Interviewer: The target is a tautomerase cis-CaaD-like domain-containing protein from Actinomycetes: MSVSLYYSATRPTPLTDVERAAVEGIVTAHMESFPYEYEETLYLYENGAGEPDAIVAGATKMPTDFDRVVPVLDHVLGSLTELRRSLPGAKWRVHLDDFDIPWDETDGYTLPE

The starting nanobody, numbered sequentially along its chain, is: QLQLVETGGGLVKPGGSLRLSCVVSGFTNSFYIMAWVRQAPGKELEWVSSIIANVALAYYEDSVKGRFTISTDNAKNTLYLQMSSLKPEDTAVYYCARESLDSPPGEYDHWGQGTQVTVSS

Predicted structure:
């Protein structure tokens, strides 16, 4: 049995060229800083997974090694925070299966203590 | 004010079963990872099992896979460890603990007092 982090953003207007460049930059930085060779990274589906208003859609499967769960989650949530801040006017949902990850205006998407 | 209280330990014969409970009070977090960790006499602490709360994603140390089941009842704020096919090697003090989310993996910021499990003929 596996659990995945799912993430999506919808809005009626498509990505601008500036926003598209920002998304590409954030994904590139994410990939370059990701610490594990064989774990799933932030992954964005092409064409918003076929949803007409989706400007972001993707998923990351949780590691099978428990020691990697929090580091992978923190890394992906950090990148999703950057994405959300770069893409105004969108409705976001970020969730581990049925559990919604809360958004904080100051700290973004973090695992709360 | 976070408090973890374990119950359910005892003396059981090899092949027997026990269910440990850990009642959690004072929680304010919406996301947390809970663990069972044990210490046999004269040995170091050994991780047994962890669960990501609210999504029922569970992980187990290899020697207990198929014999132990970690679960939660969020309505009762209780973490469980169902132990079956118990062996003398499972004799230990069992602690419930919360994993620290601000630290390297395998570090715990809150601990219960522990409950003794003894598996003996």
């Amino acid at each position: 049995m596996s659990v995945s982090l799912y993430y999506s953003a919808t809005r009626p207007t498509p990505l601008t060229d500036v926003e598209r460049a920002a998304v590409e930059g954030i994904v590139t930085a994410h990939m370059e800083s990701f610490p594990y060779e064989y774990e799933e990274t932030l992954y964005l589906y092409e064409n918003g997974a076929g949803e007409p208003d989706a400007i972001v859609a993707g998923a990351t499967k949780m590691p099978t090694d428990f020691d990697r769960v929090v580091p992978v989650l923190d890394h992906v949530l950090g990148s999703l925070t950057e994405l959300r801040r770069s893409l105004p006017g969108a409705k976001w949902r970020v969730h581990l299966d049925d559990f919604d990850i809360p958004w904080d205006e100051t700290d973004g998407y973090t695992l709360p203590e | 004010q976070l408090q973890l209280v374990e119950t359910g330990g005892g003396l059981v014969k090899p092949g027997g079963s026990l269910r440990l409970s850990c009642v959690v009070s004072g929680f304010t977090n919406s996301f947390y990872i809970m663990a069972w960790v044990r210490q046999a006499p004269g040995k170091e602490l050994e991780w047994v099992s962890s669960i990501i709360a609210n999504v029922a994603l569970a992980y187990y140390e290899d020697s207990v896979k198929g014999r132990f089941t970690i679960s939660t009842d969020n309505a009762k704020n209780t973490l469980y460890l169902q132990m079956s096919s118990l062996k003398p090697e499972d004799t230990a003090v069992y602690y419930c603990a919360r994993e620290s989310l601000d630290s390297p993996p395998g570090e715990y910021d809150h601990w219960g007092q522990g409950t003794q499990v003894t598996v003996s003929s």

Designer: All structures and binding effects here are computed predictions rather than measurements.

Interviewer: Would E99V/P104V disrupt binding to the target?

Designer: No, it enhances predicted binding, and both edits are kept. In CDR3, Val99 lies against target Phe66 as Glu99 did, and a nonpolar side chain probably suits that ring better than a charge. Position 104 makes no lasting contact either way, though its contribution can't be separated.

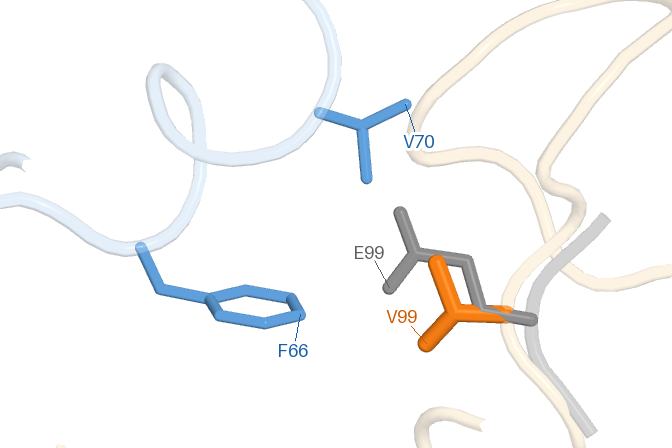
E99V near target Phe66 and Val70, with the old side chain gray, the new one orange and target residues blue. Here and below, any dashes link polar atoms that lie close in one sampled model; the text counts only contacts that most of the models share.

Interviewer: How does F31N/I33L/I52T/P105I stack up against the best design so far?

Designer: Far behind it in the predictions, with no reliable bound arrangement. Binder Phe31 had covered target Leu96, Phe99, Leu111 and Pro112, while binder Ile33 met target Phe66. The binder's Ile52 and Pro105 made only glancing contact. Small, polar asparagine may be a poor match for that hydrophobic patch, but the other edits could also matter.

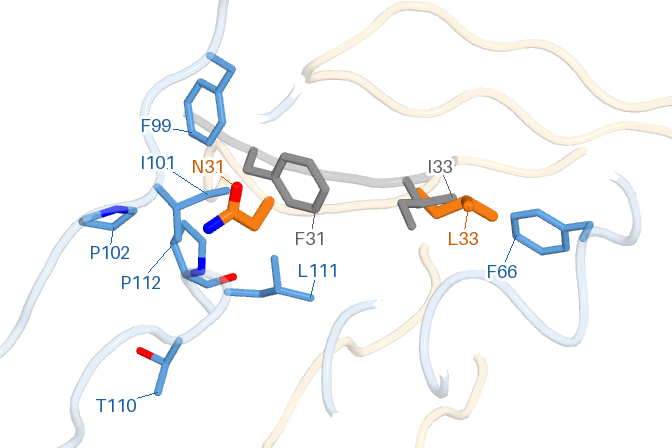
F31N/I33L laid onto the earlier design's pose, near target Phe66, Phe99 and Leu111.

Interviewer: Does I52V/L57M/Y59R/P105M compromise binding?

Designer: Yes, predicted binding suffers badly, and the variant can't be placed with confidence. In CDR2, Leu57 had touched target Val3, while Tyr59 lay against target Thr64, Asp65, Phe66 and Val69 and hydrogen-bonded to the Pro63 backbone. Flexible, charged arginine plausibly fails to replace that ring.

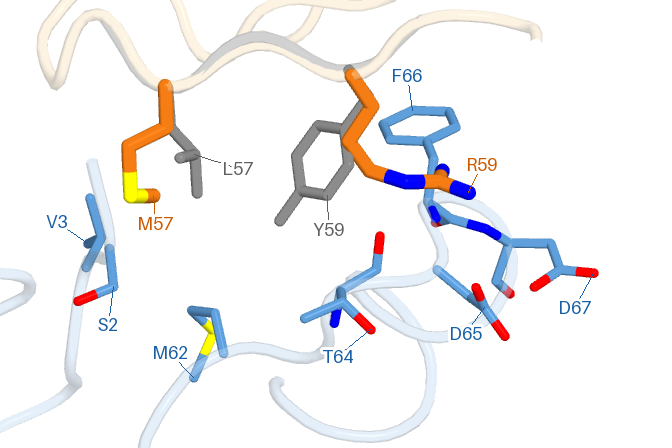
Y59R/L57M laid onto the earlier pose, near target Val3, Thr64 and Phe66.

Interviewer: I'm curious whether F31Q/L101Q leaves the target bound more firmly.

Designer: No, it is predicted to bind much less firmly, with no dependable pose. Binder Phe31 and Leu101 had both contacted target Leu111, and the leucine also reached target Val70. Glutamines probably make this shared surface too polar.

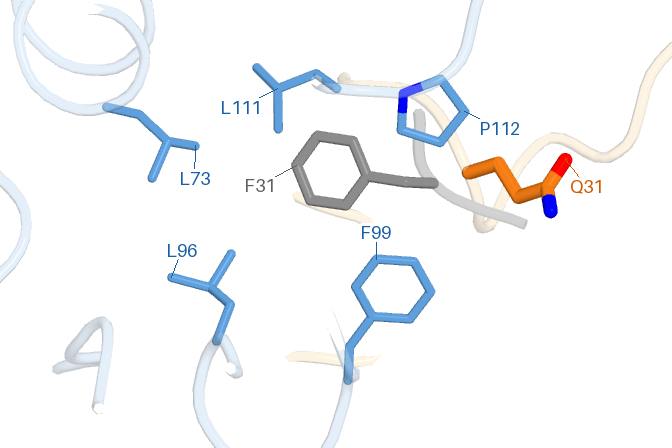
F31Q laid onto the earlier pose, near target Leu96, Phe99 and Leu111.

Interviewer: Would L57F/L101I disrupt binding?

Designer: No, modelled binding improves, and both edits carry forward. Binder Phe57 spreads across target Met1, Ser2 and Val3, where leucine reached only Val3. Binder Ile101 keeps target Leu111 but leaves Val70, and binder Tyr59 loses its hydrogen bond and its contact with target Asp65. Broader coverage of the target's N-terminus may outweigh those losses.

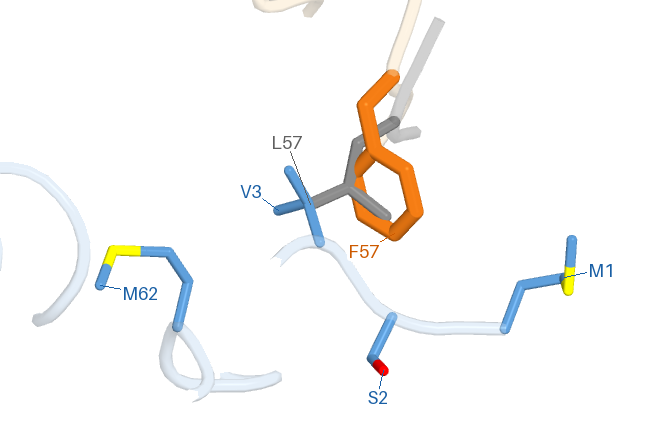
L57F near target Met1, Ser2, Val3 and Met62.

Interviewer: How does S50V/F57L compare with the best design so far?

Designer: Far behind it on predicted binding. Binder Leu57 retreats to target Val3 alone, and binder Tyr59 recovers its lost contacts, apparently without compensating. Binder Val50 still meets target Phe66. This supports a ring at 57, although branching at 50 may also carry a cost.

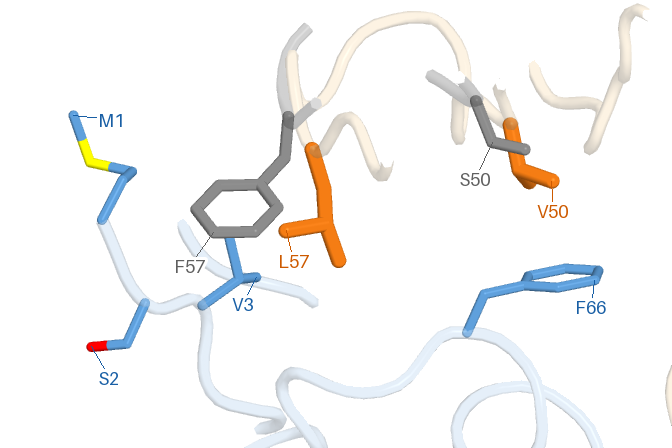
F57L/S50V near target Met1, Ser2, Val3 and Phe66.

Interviewer: Does F31V/I33E compromise binding?

Designer: Yes, severely in the predictions, and no convincing complex emerges. Valine removes the binder's ring from target Leu96, Phe99 and Leu111, while glutamate puts a charge where isoleucine met target Phe66. Both hydrophobic patches probably suffer.

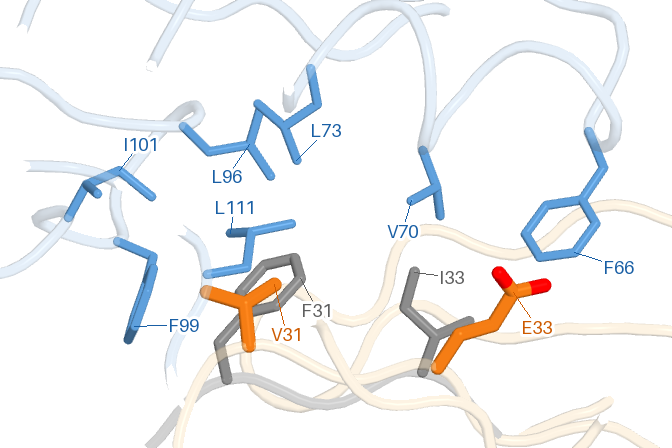
F31V/I33E laid onto the earlier pose, near target Phe66, Phe99 and Leu111.

Interviewer: Does N29V/I33Q/S50N/Y59L hold the target more firmly?

Designer: No, much less firmly as modelled, and its placement is uncertain. Binder Asn29 had hydrogen-bonded to the backbone of target Pro112, which a valine side chain cannot do. Binder Ile33, Ser50 and Tyr59 all bordered target Phe66, so changing them together may dismantle that ring's seat.

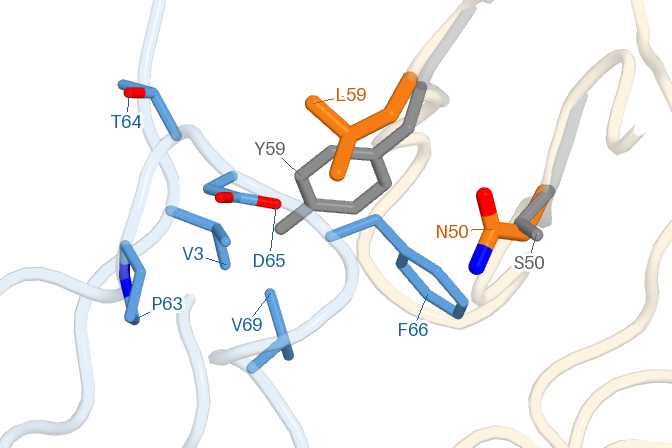
Y59L/S50N laid onto the earlier pose, near target Thr64, Phe66 and Val69.

Interviewer: Would I52W/V99I disrupt binding?

Designer: Yes, predicted binding is heavily disrupted, with no trustworthy pose. Binder Ile52 had only grazed target Val69 and Leu96, and binder Val99 sat against target Phe66. Both replacements are larger, so crowding is plausible. Light contact need not mean spare room.

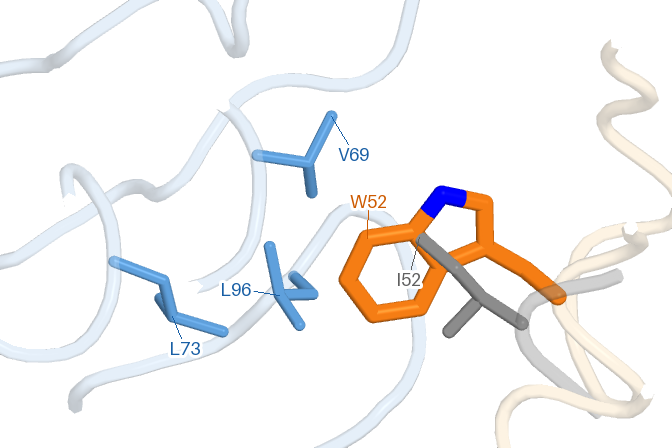
I52W near target Val69, Leu73 and Leu96.

Interviewer: How does S30N/F31Y/V55I/D102S stack up?

Designer: Roughly level on predicted binding, so it isn't kept. Binder Tyr31 retains target Phe99 and Leu111 but loses Leu96. Binder Asn30 stays peripheral, and Ile55 settles against target Val3. Binder Ser102 removes a negative charge near target Glu113, touches Thr110 and hydrogen-bonds to the Leu111 backbone. Gains and losses may cancel.

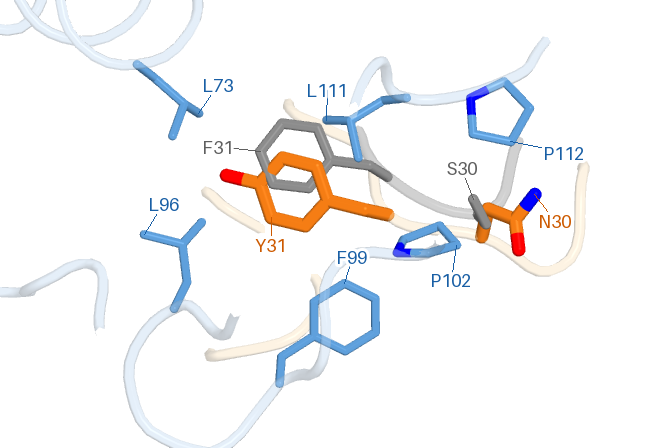
F31Y/S30N near target Leu96, Phe99, Leu111 and Pro112.

Interviewer: Does Y59G/I101L compromise binding?

Designer: Yes, computed binding is weaker. Binder Gly59 merely brushes target Phe66, where tyrosine covered Thr64, Phe66 and Val69. Binder Leu101 keeps target Leu111. The binder's Ile52 and Phe57 now meet target Phe66, but its Val99 loses that contact and Phe57 leaves target Met1. The rearrangement seems not to replace the missing ring.

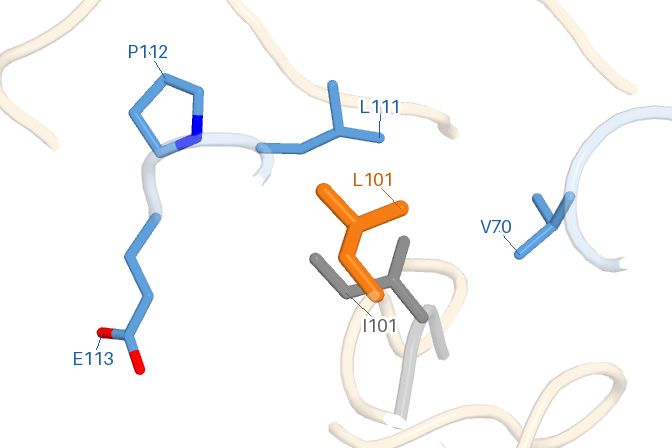
I101L near target Val70, Leu111, Pro112 and Glu113.

Interviewer: I'm curious whether N54L/V55F gives a firmer hold.

Designer: No, the expected hold is far weaker, with no well-defined complex. Binder Asn54 had rested on target Phe99, while Val55 skimmed target Val3, Leu96, Asp97 and Phe99. The added hydrophobic bulk may not fit, though the contacts don't settle why.

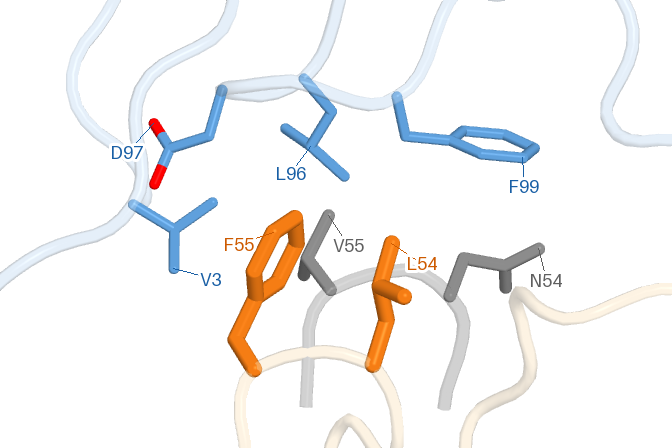
V55F/N54L near target Val3, Leu96, Asp97 and Phe99.

Interviewer: Would Y59T/I101L disrupt binding?

Designer: Yes, greatly in the predictions, which give no reliable pose. Earlier designs tolerated leucine at binder position 101, so suspicion falls on threonine, probably too short to span target Thr64, Phe66 and Val69. The contacts don't explain why it fares worse than glycine.

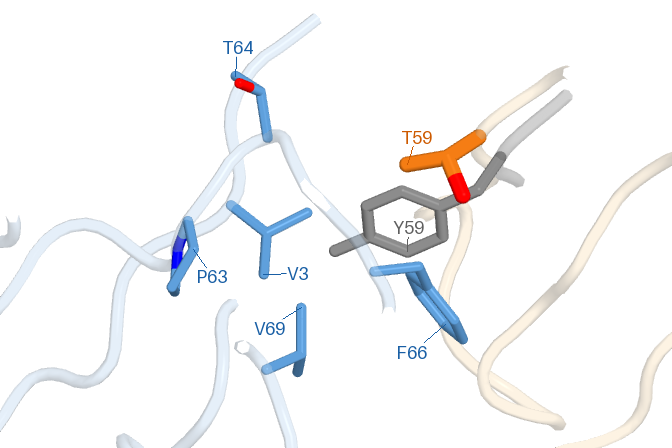
Y59T near target Thr64, Phe66 and Val69.

Interviewer: Where does S50W/R98V stand against the best design so far?

Designer: Far behind on modelled binding, with its position unresolved. Tryptophan may crowd target Phe66 where the binder's small serine fitted, and valine cannot keep the salt bridge from binder Arg98 to target Glu113. Either could be responsible.

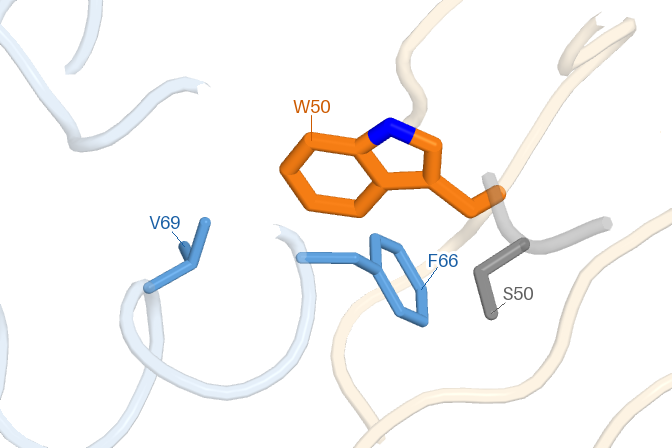
S50W near target Phe66 and Val69.

Interviewer: Does N29R/Y59D/R98S/I101L compromise binding?

Designer: Yes, predicted binding falls sharply, and no clear pose remains. The binder gives up the asparagine that bonded to target Pro112 and the arginine paired with target Glu113. It also swaps a ring for a charge beside target Phe66 and Val69. Several costs probably add up.

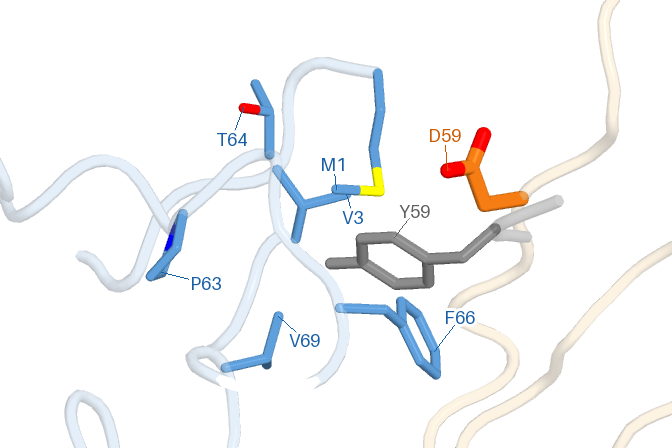
Y59D near target Thr64, Phe66 and Val69.

Interviewer: Does S30G/D102R/P105G/G106M leave the target bound more firmly?

Designer: Yes, more firmly by prediction, and these edits are kept. Binder Asp102 sat near the like charge of target Glu113, whereas Arg102 forms a salt bridge with it and hydrogen-bonds to the target's Leu111 backbone. Binder Met106 adds contact with target Phe66, while Gly105 gives up target Pro71. Binder Gly30 remains marginal, but Phe31 gains a backbone-to-backbone hydrogen bond with target Pro112. Charge pairing and extra packing may both help.

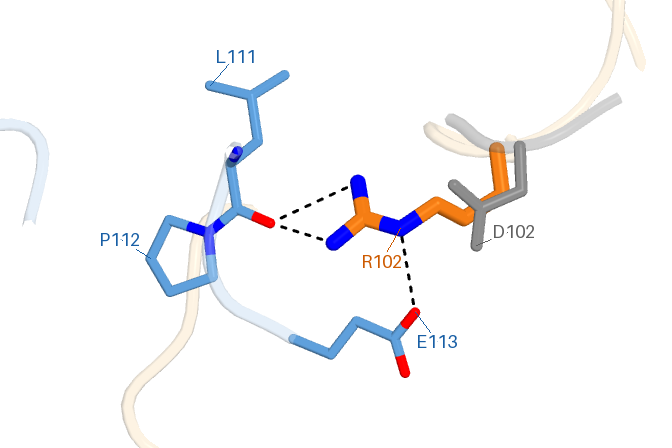
D102R near target Leu111, Pro112 and Glu113.

Interviewer: Would M34L/A58P disrupt binding?

Designer: No, computed binding improves, and both edits carry forward. Neither position has a steady target contact before or after, although binder Thr28 gains a hydrogen bond to the backbone of target Glu113. The effect may be indirect, through loop shape or stiffness.

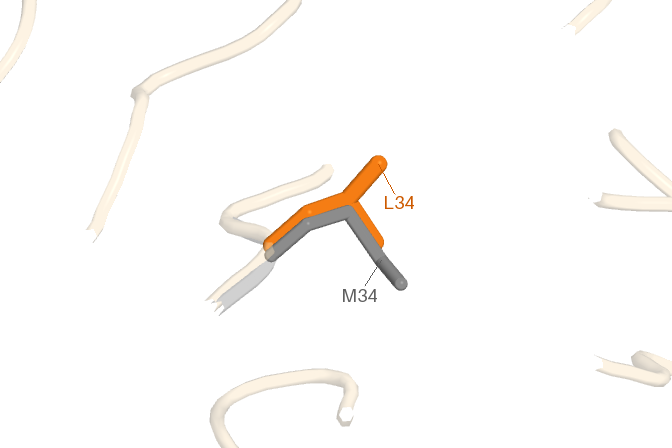
M34L, with no target residue close enough to be drawn.

Interviewer: How does S50T/I101V stack up?

Designer: Far behind the best design so far in predicted binding. Binder Thr50 still meets target Phe66, and Val101 touches target Leu111 and Glu113. However, the binder's framework Trp47 loses target Phe66, and its Thr28 hydrogen bond disappears. Like valine earlier, a branched residue at 50 may disturb the fit, but neither variant isolates that edit.

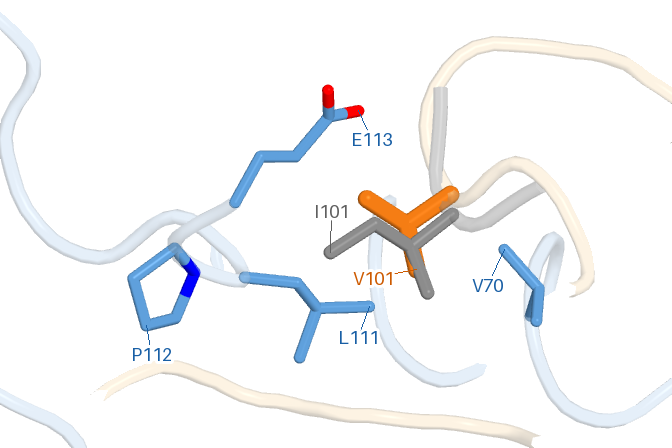
I101V near target Val70, Leu111, Pro112 and Glu113.

Interviewer: Does T28Y/F31V compromise binding?

Designer: Yes, modelled binding is weaker. Binder Tyr28 trades the hydrogen bond to target Glu113 for contact with Pro112. Binder Val31 keeps target Phe99 and Leu111 but loses Leu96 and Pro112, including the backbone bond. Binder Ile101 gains target Val70, apparently too little to compensate.

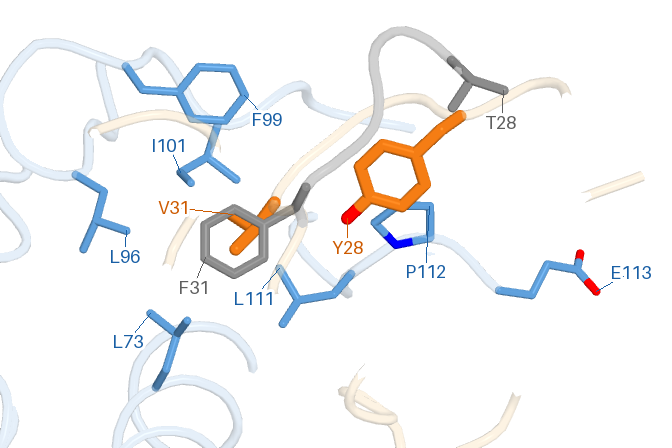
F31V/T28Y near target Leu96, Phe99, Leu111, Pro112 and Glu113.

Interviewer: Which design comes out best overall?

Designer: The one combining S30G/M34L/L57F/A58P/E99V/L101I/D102R/P104V/P105G/G106M. It is predicted to bind far better than the start, with a confidently modelled interface: QLQLVETGGGLVKPGGSLRLSCVVSGFTNGFYILAWVRQAPGKELEWVSSIIANVAFPYYEDSVKGRFTISTDNAKNTLYLQMSSLKPEDTAVYYCARVSIRSVGMEYDHWGQGTQVTVSS

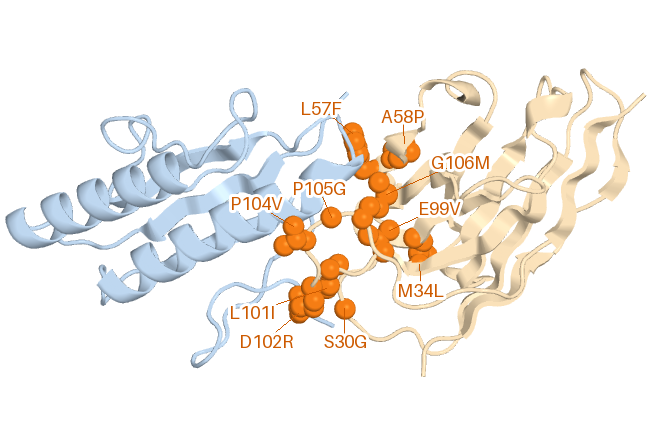
The final complex, with the target pale blue, the binder pale orange and side chains that differ from the start as orange spheres.

Interviewer: What does this target want from a binder?

Designer: The predictions favor enclosing target Phe66 with the binder's nonpolar Ile33, Val99 and Met106, aromatic Trp47 and Tyr59, and small Ser50. They favor a ring at binder position 31 over target Leu96, Phe99, Leu111 and Pro112, supported by binder Ile52, Asn54 and Ile101, and another ring at 57 for the target's N-terminus. Near target Glu113, they favor positive charge, as in binder Arg102, and hydrogen bonds to the target backbone.

Because edits came in groups, each preference is an inference. The predictions argue against removing the binder's rings at 31, 57 or 59, putting polar side chains at 33 or 101, replacing Arg98, and adding bulk at 50 or large rings at 52 and 55.